# Fitting a minibinder to a MaoC-like protein from Kurthia

The surface covered on this MaoC-like domain-containing protein from Kurthia combines an exposed strand edge with neighbouring helices and loops. The minibinder lays its first strand along that edge and rests three helices beside it. Every structure and binding outcome here is computed, and none is measured.

Target sequence: MEWLITRQKVQAFSALSGDDNALHHDATFAQQLGFEQPIAHGMLLMALAEGAWQQHYKVCPTTMRCQFVYPVPIPSVITVRLTKKEIHAYNAEQLVLHVVFEEE

Starting binder: GFRAEVEIRRGDPSVRLREIISFFGRFELSDEELARIVAEHGPAALLFEALEAAESELRAAGFTVDVERLAPDRLRITISR

The predicted pose of the binder on its target:
């Protein structure tokens, strides 16, 4: 499965969440902090992971442990692998998010 | 670095992240504060600040919630309705 992290999706998420920090939208500001592009919200990534779990297993997990491994630039196409109780999300060959789920 | 961890625990699995998303965007940071946090603790620290700031508003909205900073790079949120 793939996550399409587009500028439009990030703008919609900022409107929904109220989180419009410049790191997510302003390329000049992001570059001053050492990122070539604005980066996606951590909460957006967690919500996408919960949604992928819910879509696949049809239940909400009791525990979701999200490891943020590398920043996700905007835009990007993220390859998502859901295996057993884990999600591994990649930007090309770079692991960006690892999620472990528990059902207890 | 880049590595950070957020653990979300549910006392009852009825709570979805999408139901609480608007509580995480209500804290505001100046550009100077945002740059300082990112430089010192990495970009995931912004998420930690948002989760910590949302705790009191979530409680006021009727959620049972506890937010714990377990380490500089690990945060746990326990939440139920």
């Amino acid at each position: 499965m793939e996550w399409l992290i587009t500028r439009q999706k990030v703008q919609a998420f900022s409107a929904l969440s109220g989180d419009d920090n410049a790191l997510h939208h302003d390329a000049t500001f992001a570059q001053q902090l050492g990122f070539e592009q604005p980066i996606a919200h951590g909460m957006l990534l967690m919500a996408l992971a919960e949604g992928a779990w819910q879509q696949h297993y049809k239940v909400c997990p009791t525990t979701m442990r999200c490891q943020f491994v590398y920043p996700v630039p905007i835009p990007s196409v993220i390859t998502v692998r859901l295996t057993k109780k884990e999600i591994h999300a990649y930007n090309a060959e770079q692991l960006v998010l690892h999620v472990v789920f528990e059902e207890e | 670095g880049f590595r950070a961890e957020v653990e979300i625990r549910r006392g009852d699995p009825s709570v979805r992240l999408r139901e609480i998303i608007s509580f995480f965007g209500r804290f505001e940071l100046s550009d100077e504060e945002l740059a300082r946090i990112v430089a010192e603790h990495g970009p995931a620290a912004l998420l930690f600040e948002a989760l910590e700031a949302a705790e009191s508003e979530l409680r006021a909205a009727g959620f049972t919630v506890d937010v714990e900073r377990l380490a500089p790079d690990r945060l746990r949120i326990t939440i139920s309705r």

Each variant is built on, and compared with, the best design so far. Replacements are always in the binder.

## 1. A4P

Q: What is the verdict on A4P?

A: Predicted to be severely detrimental. In the first strand, A4 forms a backbone hydrogen bond with target F68, and the variant has no reliable placement. Proline lacks a backbone NH, which probably disrupts the strand pairing.

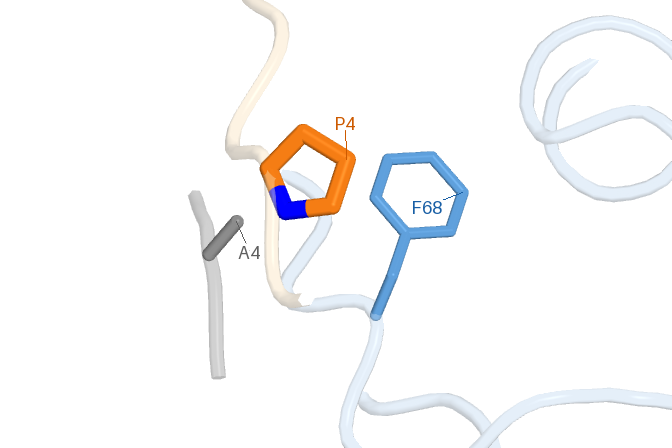
A4P beside target F68, with the old side chain gray, the new one orange and target residues blue. Each close-up shows one of several predicted models, with close polar atoms joined by dashes; the text goes by what most predictions agree on, which may be fewer bonds.

## 2. F2Y+E28S

Q: Could F2Y+E28S boost affinity?

A: Yes, modelled binding improves, and both replacements are kept. Loop residue Y2 retains contact with target Y70 and P71 but leaves V69, while binder L17 gains target M64. Position 28 has no lasting contact either way, so the source of the gain is unclear.

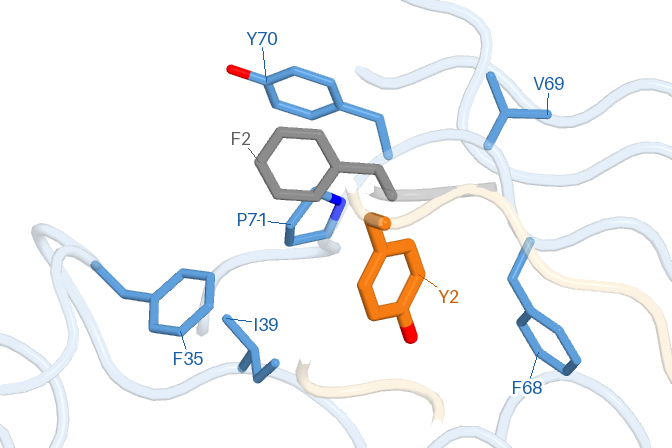
F2Y with target V69, Y70 and P71.

## 3. D31E+V38A

Q: Is D31E+V38A affinity-enhancing, affinity-reducing or affinity-neutral?

A: About neutral in the prediction, so it is not kept. In the second helix, the longer E31 adds a hydrogen bond to the target's A22 backbone. Meanwhile, A38 only grazes target L23 and L33, whereas valine rests against L33 and F35. Binder E7 also loses its salt bridge to target R65. Gains and losses may cancel.

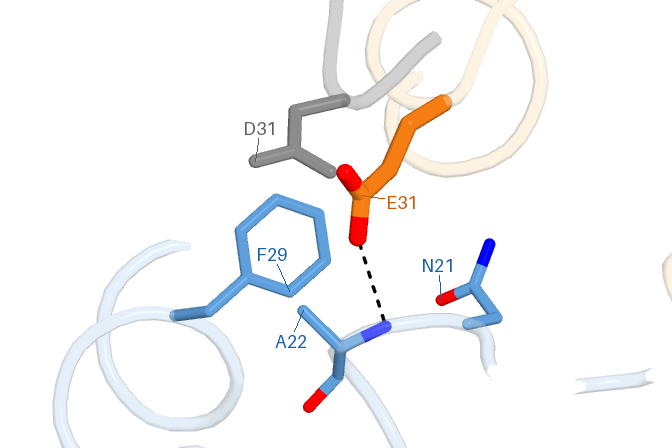
D31E with target N21, A22 and F29.

## 4. Y2V+A50Q

Q: Does Y2V+A50Q reduce affinity?

A: No, predicted affinity increases, and both replacements carry forward. V2 meets target Q67 instead of Y70 and P71. In the third helix, Q50 hydrogen-bonds to target D19, where alanine has no steady contact. An amide suits that acidic partner, but either replacement could account for the gain.

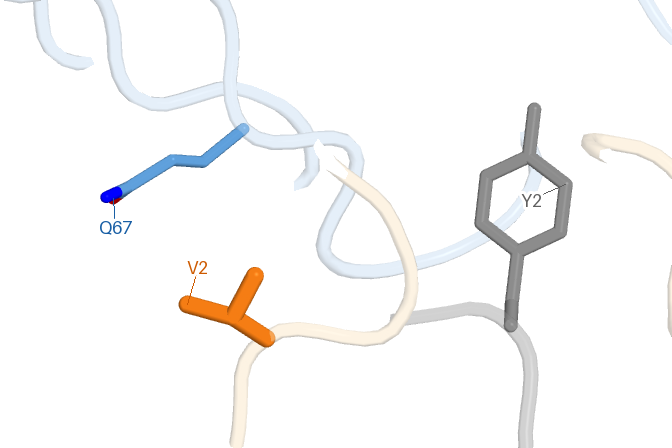
Y2V near target Q67, with the old binder laid onto the new pose.

## 5. S22P+P43A

Q: What change does S22P+P43A make to binding?

A: None to speak of is predicted, and the variant is set aside. First-helix position 22 skims target L16 and S17 with either residue. In the third helix, A43 only brushes target F35 and I39, which proline contacts more fully. That snug fit appears dispensable in this pairing.

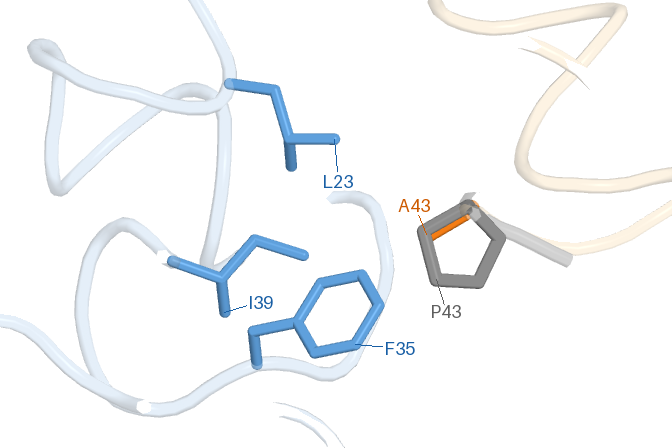
P43A with target L23, F35 and I39.

## 6. R16N+D31P

Q: Is R16N+D31P a gain-of-affinity variant?

A: No, computed affinity falls sharply. Loop residue R16 reaches target Q54 and C60, but the shorter asparagine holds neither, and binder L17 loses its backbone hydrogen bond to target E50. P31 still touches target F29, though proline may strain the second helix. Both replacements could contribute.

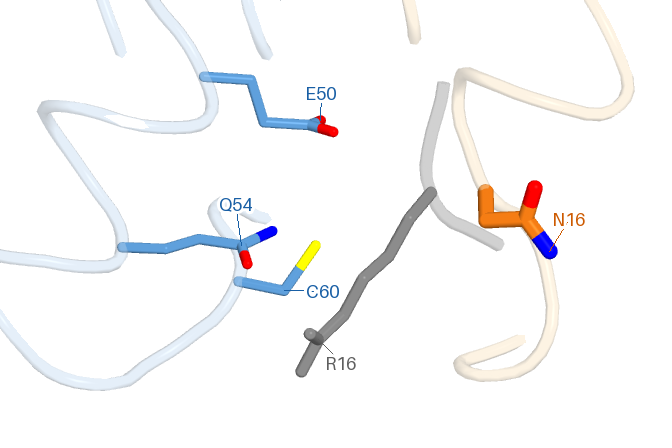
R16N with target E50, Q54 and C60.

## 7. R3I+V15A

Q: How does R3I+V15A fare?

A: Much worse in the model, with no dependable complex. Strand residue R3 bonds to target F68 through its backbone, which isoleucine could also do, and loop residue V15 only grazes target C60. These contacts do not explain the decline.

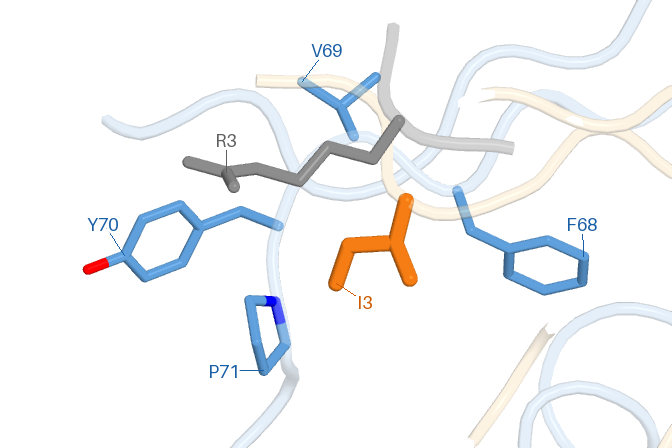
R3I with target F68, V69, Y70 and P71.

## 8. E7Y+P13F

Q: Could E7Y+P13F strengthen binding?

A: No, predicted binding drops steeply, and the binder's position becomes uncertain. E7 lies against target T63 and R65, and loop residue P13 brushes target C60. Tyrosine removes a charge complementary to R65, while phenylalanine may reshape the loop. Their effects cannot be separated.

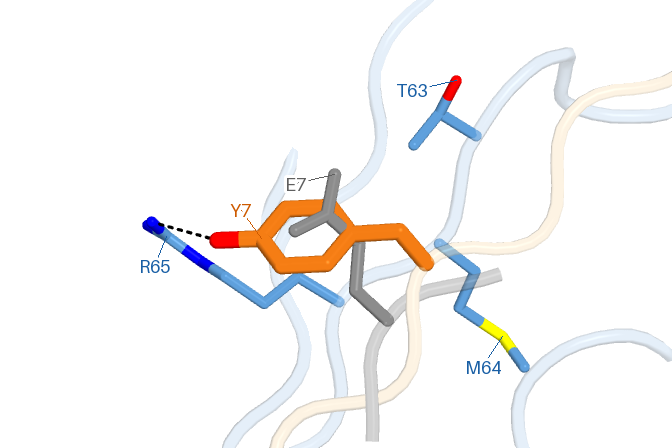
E7Y with target T63, M64 and R65.

## 9. R16V

Q: Does R16V enhance affinity, reduce it or leave it level?

A: It is predicted to reduce it greatly. No convincing complex forms once the arginine touching target Q54 and C60 is gone. Valine, like asparagine earlier, is much shorter and uncharged, suggesting that reach or charge matters here.

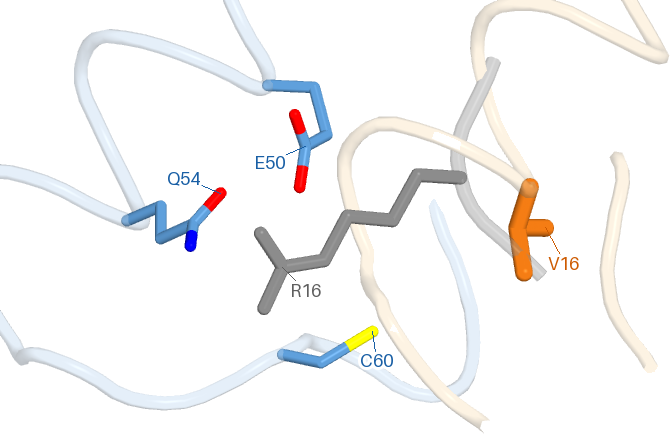
R16V with target E50, Q54 and C60.

## 10. Q50N

Q: Does Q50N lower affinity?

A: Yes, expected affinity falls heavily, and the docking is unreliable. Asparagine may be too short to keep glutamine's hydrogen bond to target D19. Yet earlier designs dock with alanine here, so asparagine's poor fit to helices may also matter.

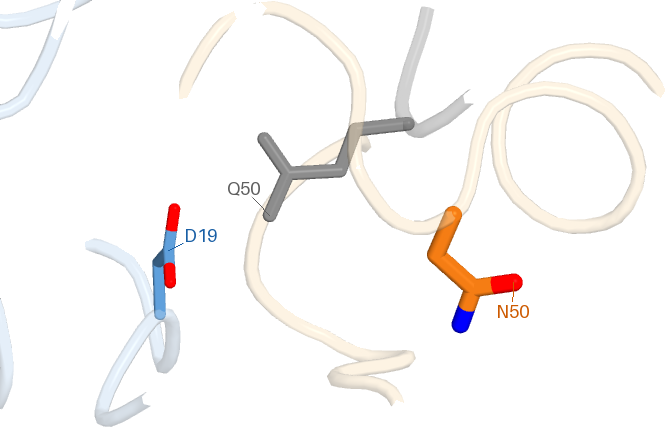
Q50N beside target D19.

## 11. P13V+V38L

Q: Which word sums up the effect of P13V+V38L?

A: Decline, and the predicted drop is large, leaving no trustworthy pose. Leucine may crowd target L33 and F35, where V38 sits. Alternatively, losing P13, which skims target C60, may loosen the binder's loop. Neither replacement is tested alone.

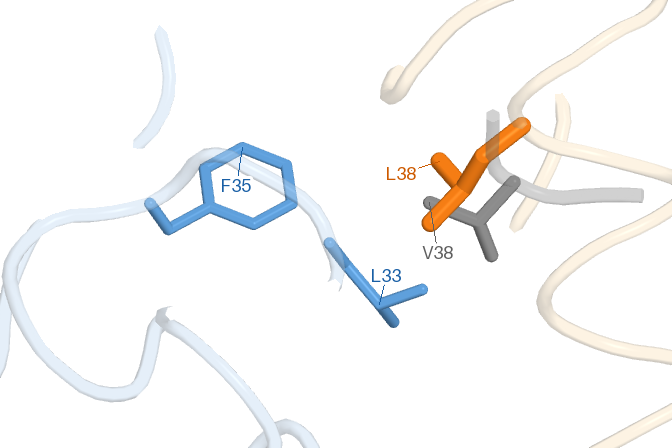
V38L with target L33 and F35.

## 12. E7R+F24S

Q: Does E7R+F24S bring a gain in affinity?

A: No, modelled affinity is far lower. R7 still touches target T63 and R65, but now puts positive charge beside positive charge. In the first helix, serine gives up most of F24's hydrophobic contact with target M43. Repulsion and lost packing are both plausible causes.

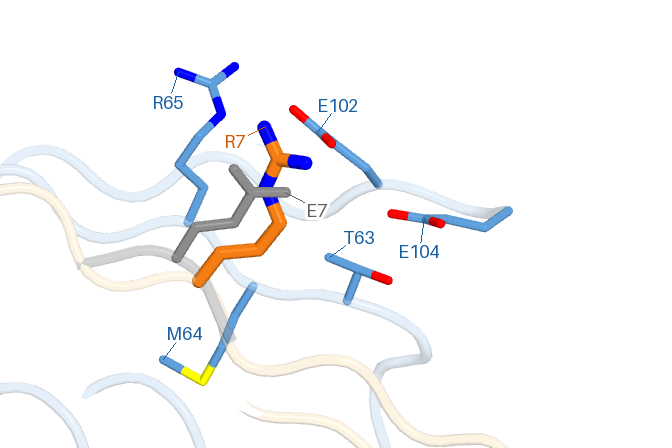
E7R with target T63, R65 and E102.

## 13. E5L+G25L

Q: What is the verdict on E5L+G25L?

A: Strongly detrimental by prediction, with no settled binding mode. Strand residue E5 forms a salt bridge with target R65 and a hydrogen bond with Q67, and leucine's side chain can make neither. In the first helix, G25 bonds backbone to backbone with target S17, an approach that leucine might obstruct.

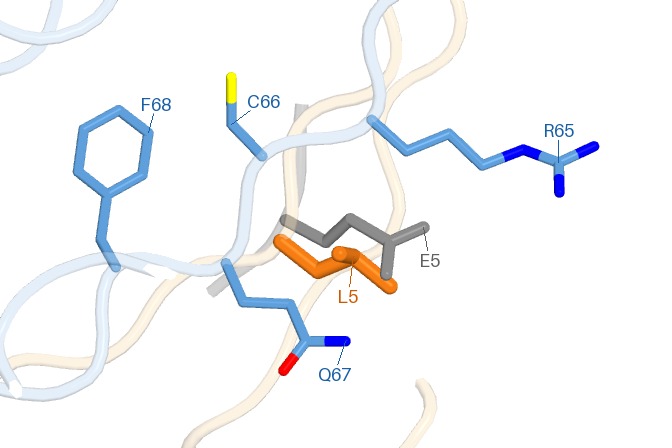
E5L with target R65, C66, Q67 and F68.

## 14. I8T

Q: Could I8T boost binding?

A: No, computed binding is far weaker, and the placement is doubtful. I8 pairs with the backbone of target M64 and, in the starting design, touches M46. Threonine could keep the backbone bond, so the likelier problem is a smaller, polar side chain in hydrophobic surroundings.

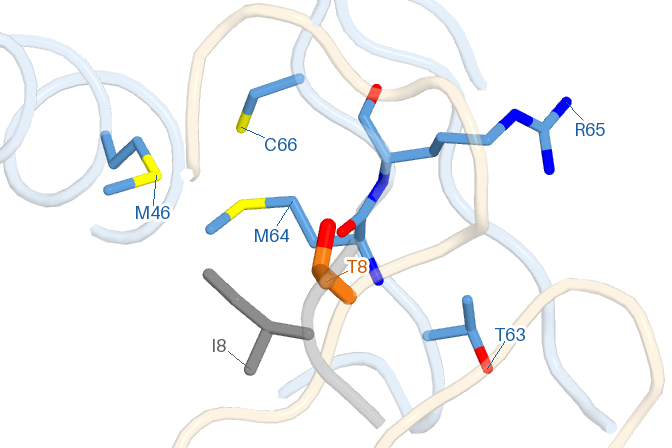
I8T near target M46 and M64, with the variant laid onto the earlier design's pose.

## 15. L34T

Q: Is L34T affinity-enhancing, affinity-reducing or affinity-neutral?

A: It is predicted to enhance affinity, and it is kept. In the second helix, leucine simply leans against target N21. Threonine hydrogen-bonds to N21 and also touches F29, so a compact, partly polar side chain seems to suit this mixed patch.

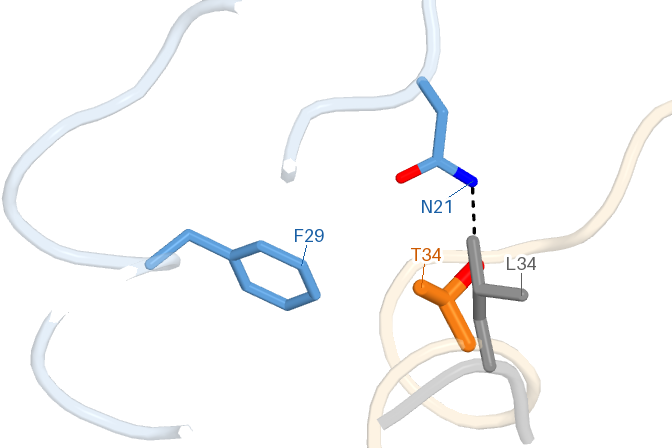
L34T with target N21 and F29.

## 16. R10W+Q50R

Q: Does R10W+Q50R reduce affinity?

A: No, predicted affinity stays about level, and the variant is not adopted. Strand residue W10 spreads over target E50 and P61 through M64, but gives up arginine's salt bridge to E50 and hydrogen bond to P61. R50 forms a salt bridge with target D19, possibly compensating.

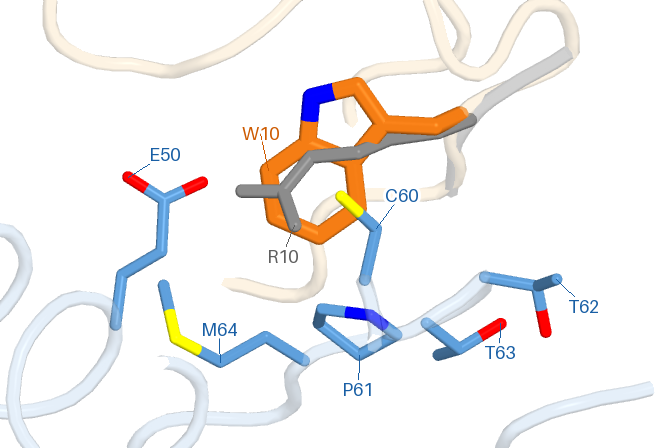
R10W with target E50, P61, T62, T63 and M64.

## The resulting design

The best design overall is variant 15, carrying F2V+E28S+L34T+A50Q. It is predicted to bind far better than the start, with a confidently modelled interface.

Final binder: GVRAEVEIRRGDPSVRLREIISFFGRFSLSDEETARIVAEHGPAALLFEQLEAAESELRAAGFTVDVERLAPDRLRITISR

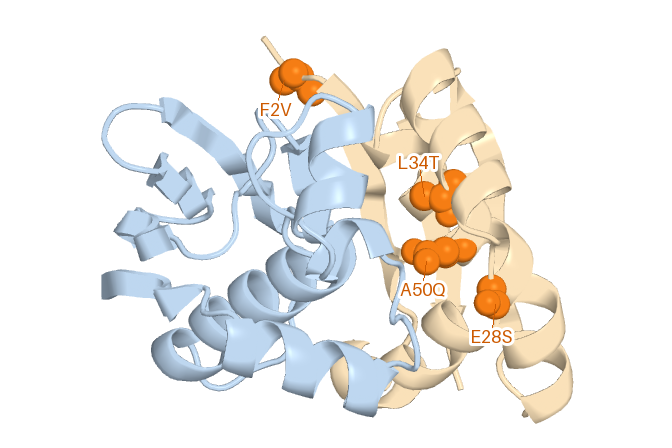
The final complex, with the target pale blue, the binder pale orange and side chains that differ from the start as orange spheres.

## What this target wants

The predictions favor an unbroken binder strand paired with target T62, M64, C66 and F68, with hydrophobic I8 and no proline at position 4. Acidic E5 and E7 plausibly suit target R65, though they are only replaced alongside other residues.

Binder L17, I21, F24 and L47 supply hydrophobic cover around target F13, M43 and M46. Around that patch, the models favor long, charged R16 near target Q54, compact T34 bonding to N21, and a long hydrogen-bond donor at position 50 facing D19.

Avoid valine at 16, asparagine at 50 and threonine at 8, each predicted to be very costly on its own. Paired replacements also suggest caution about removing P13, shrinking F24 or enlarging G25 or V38.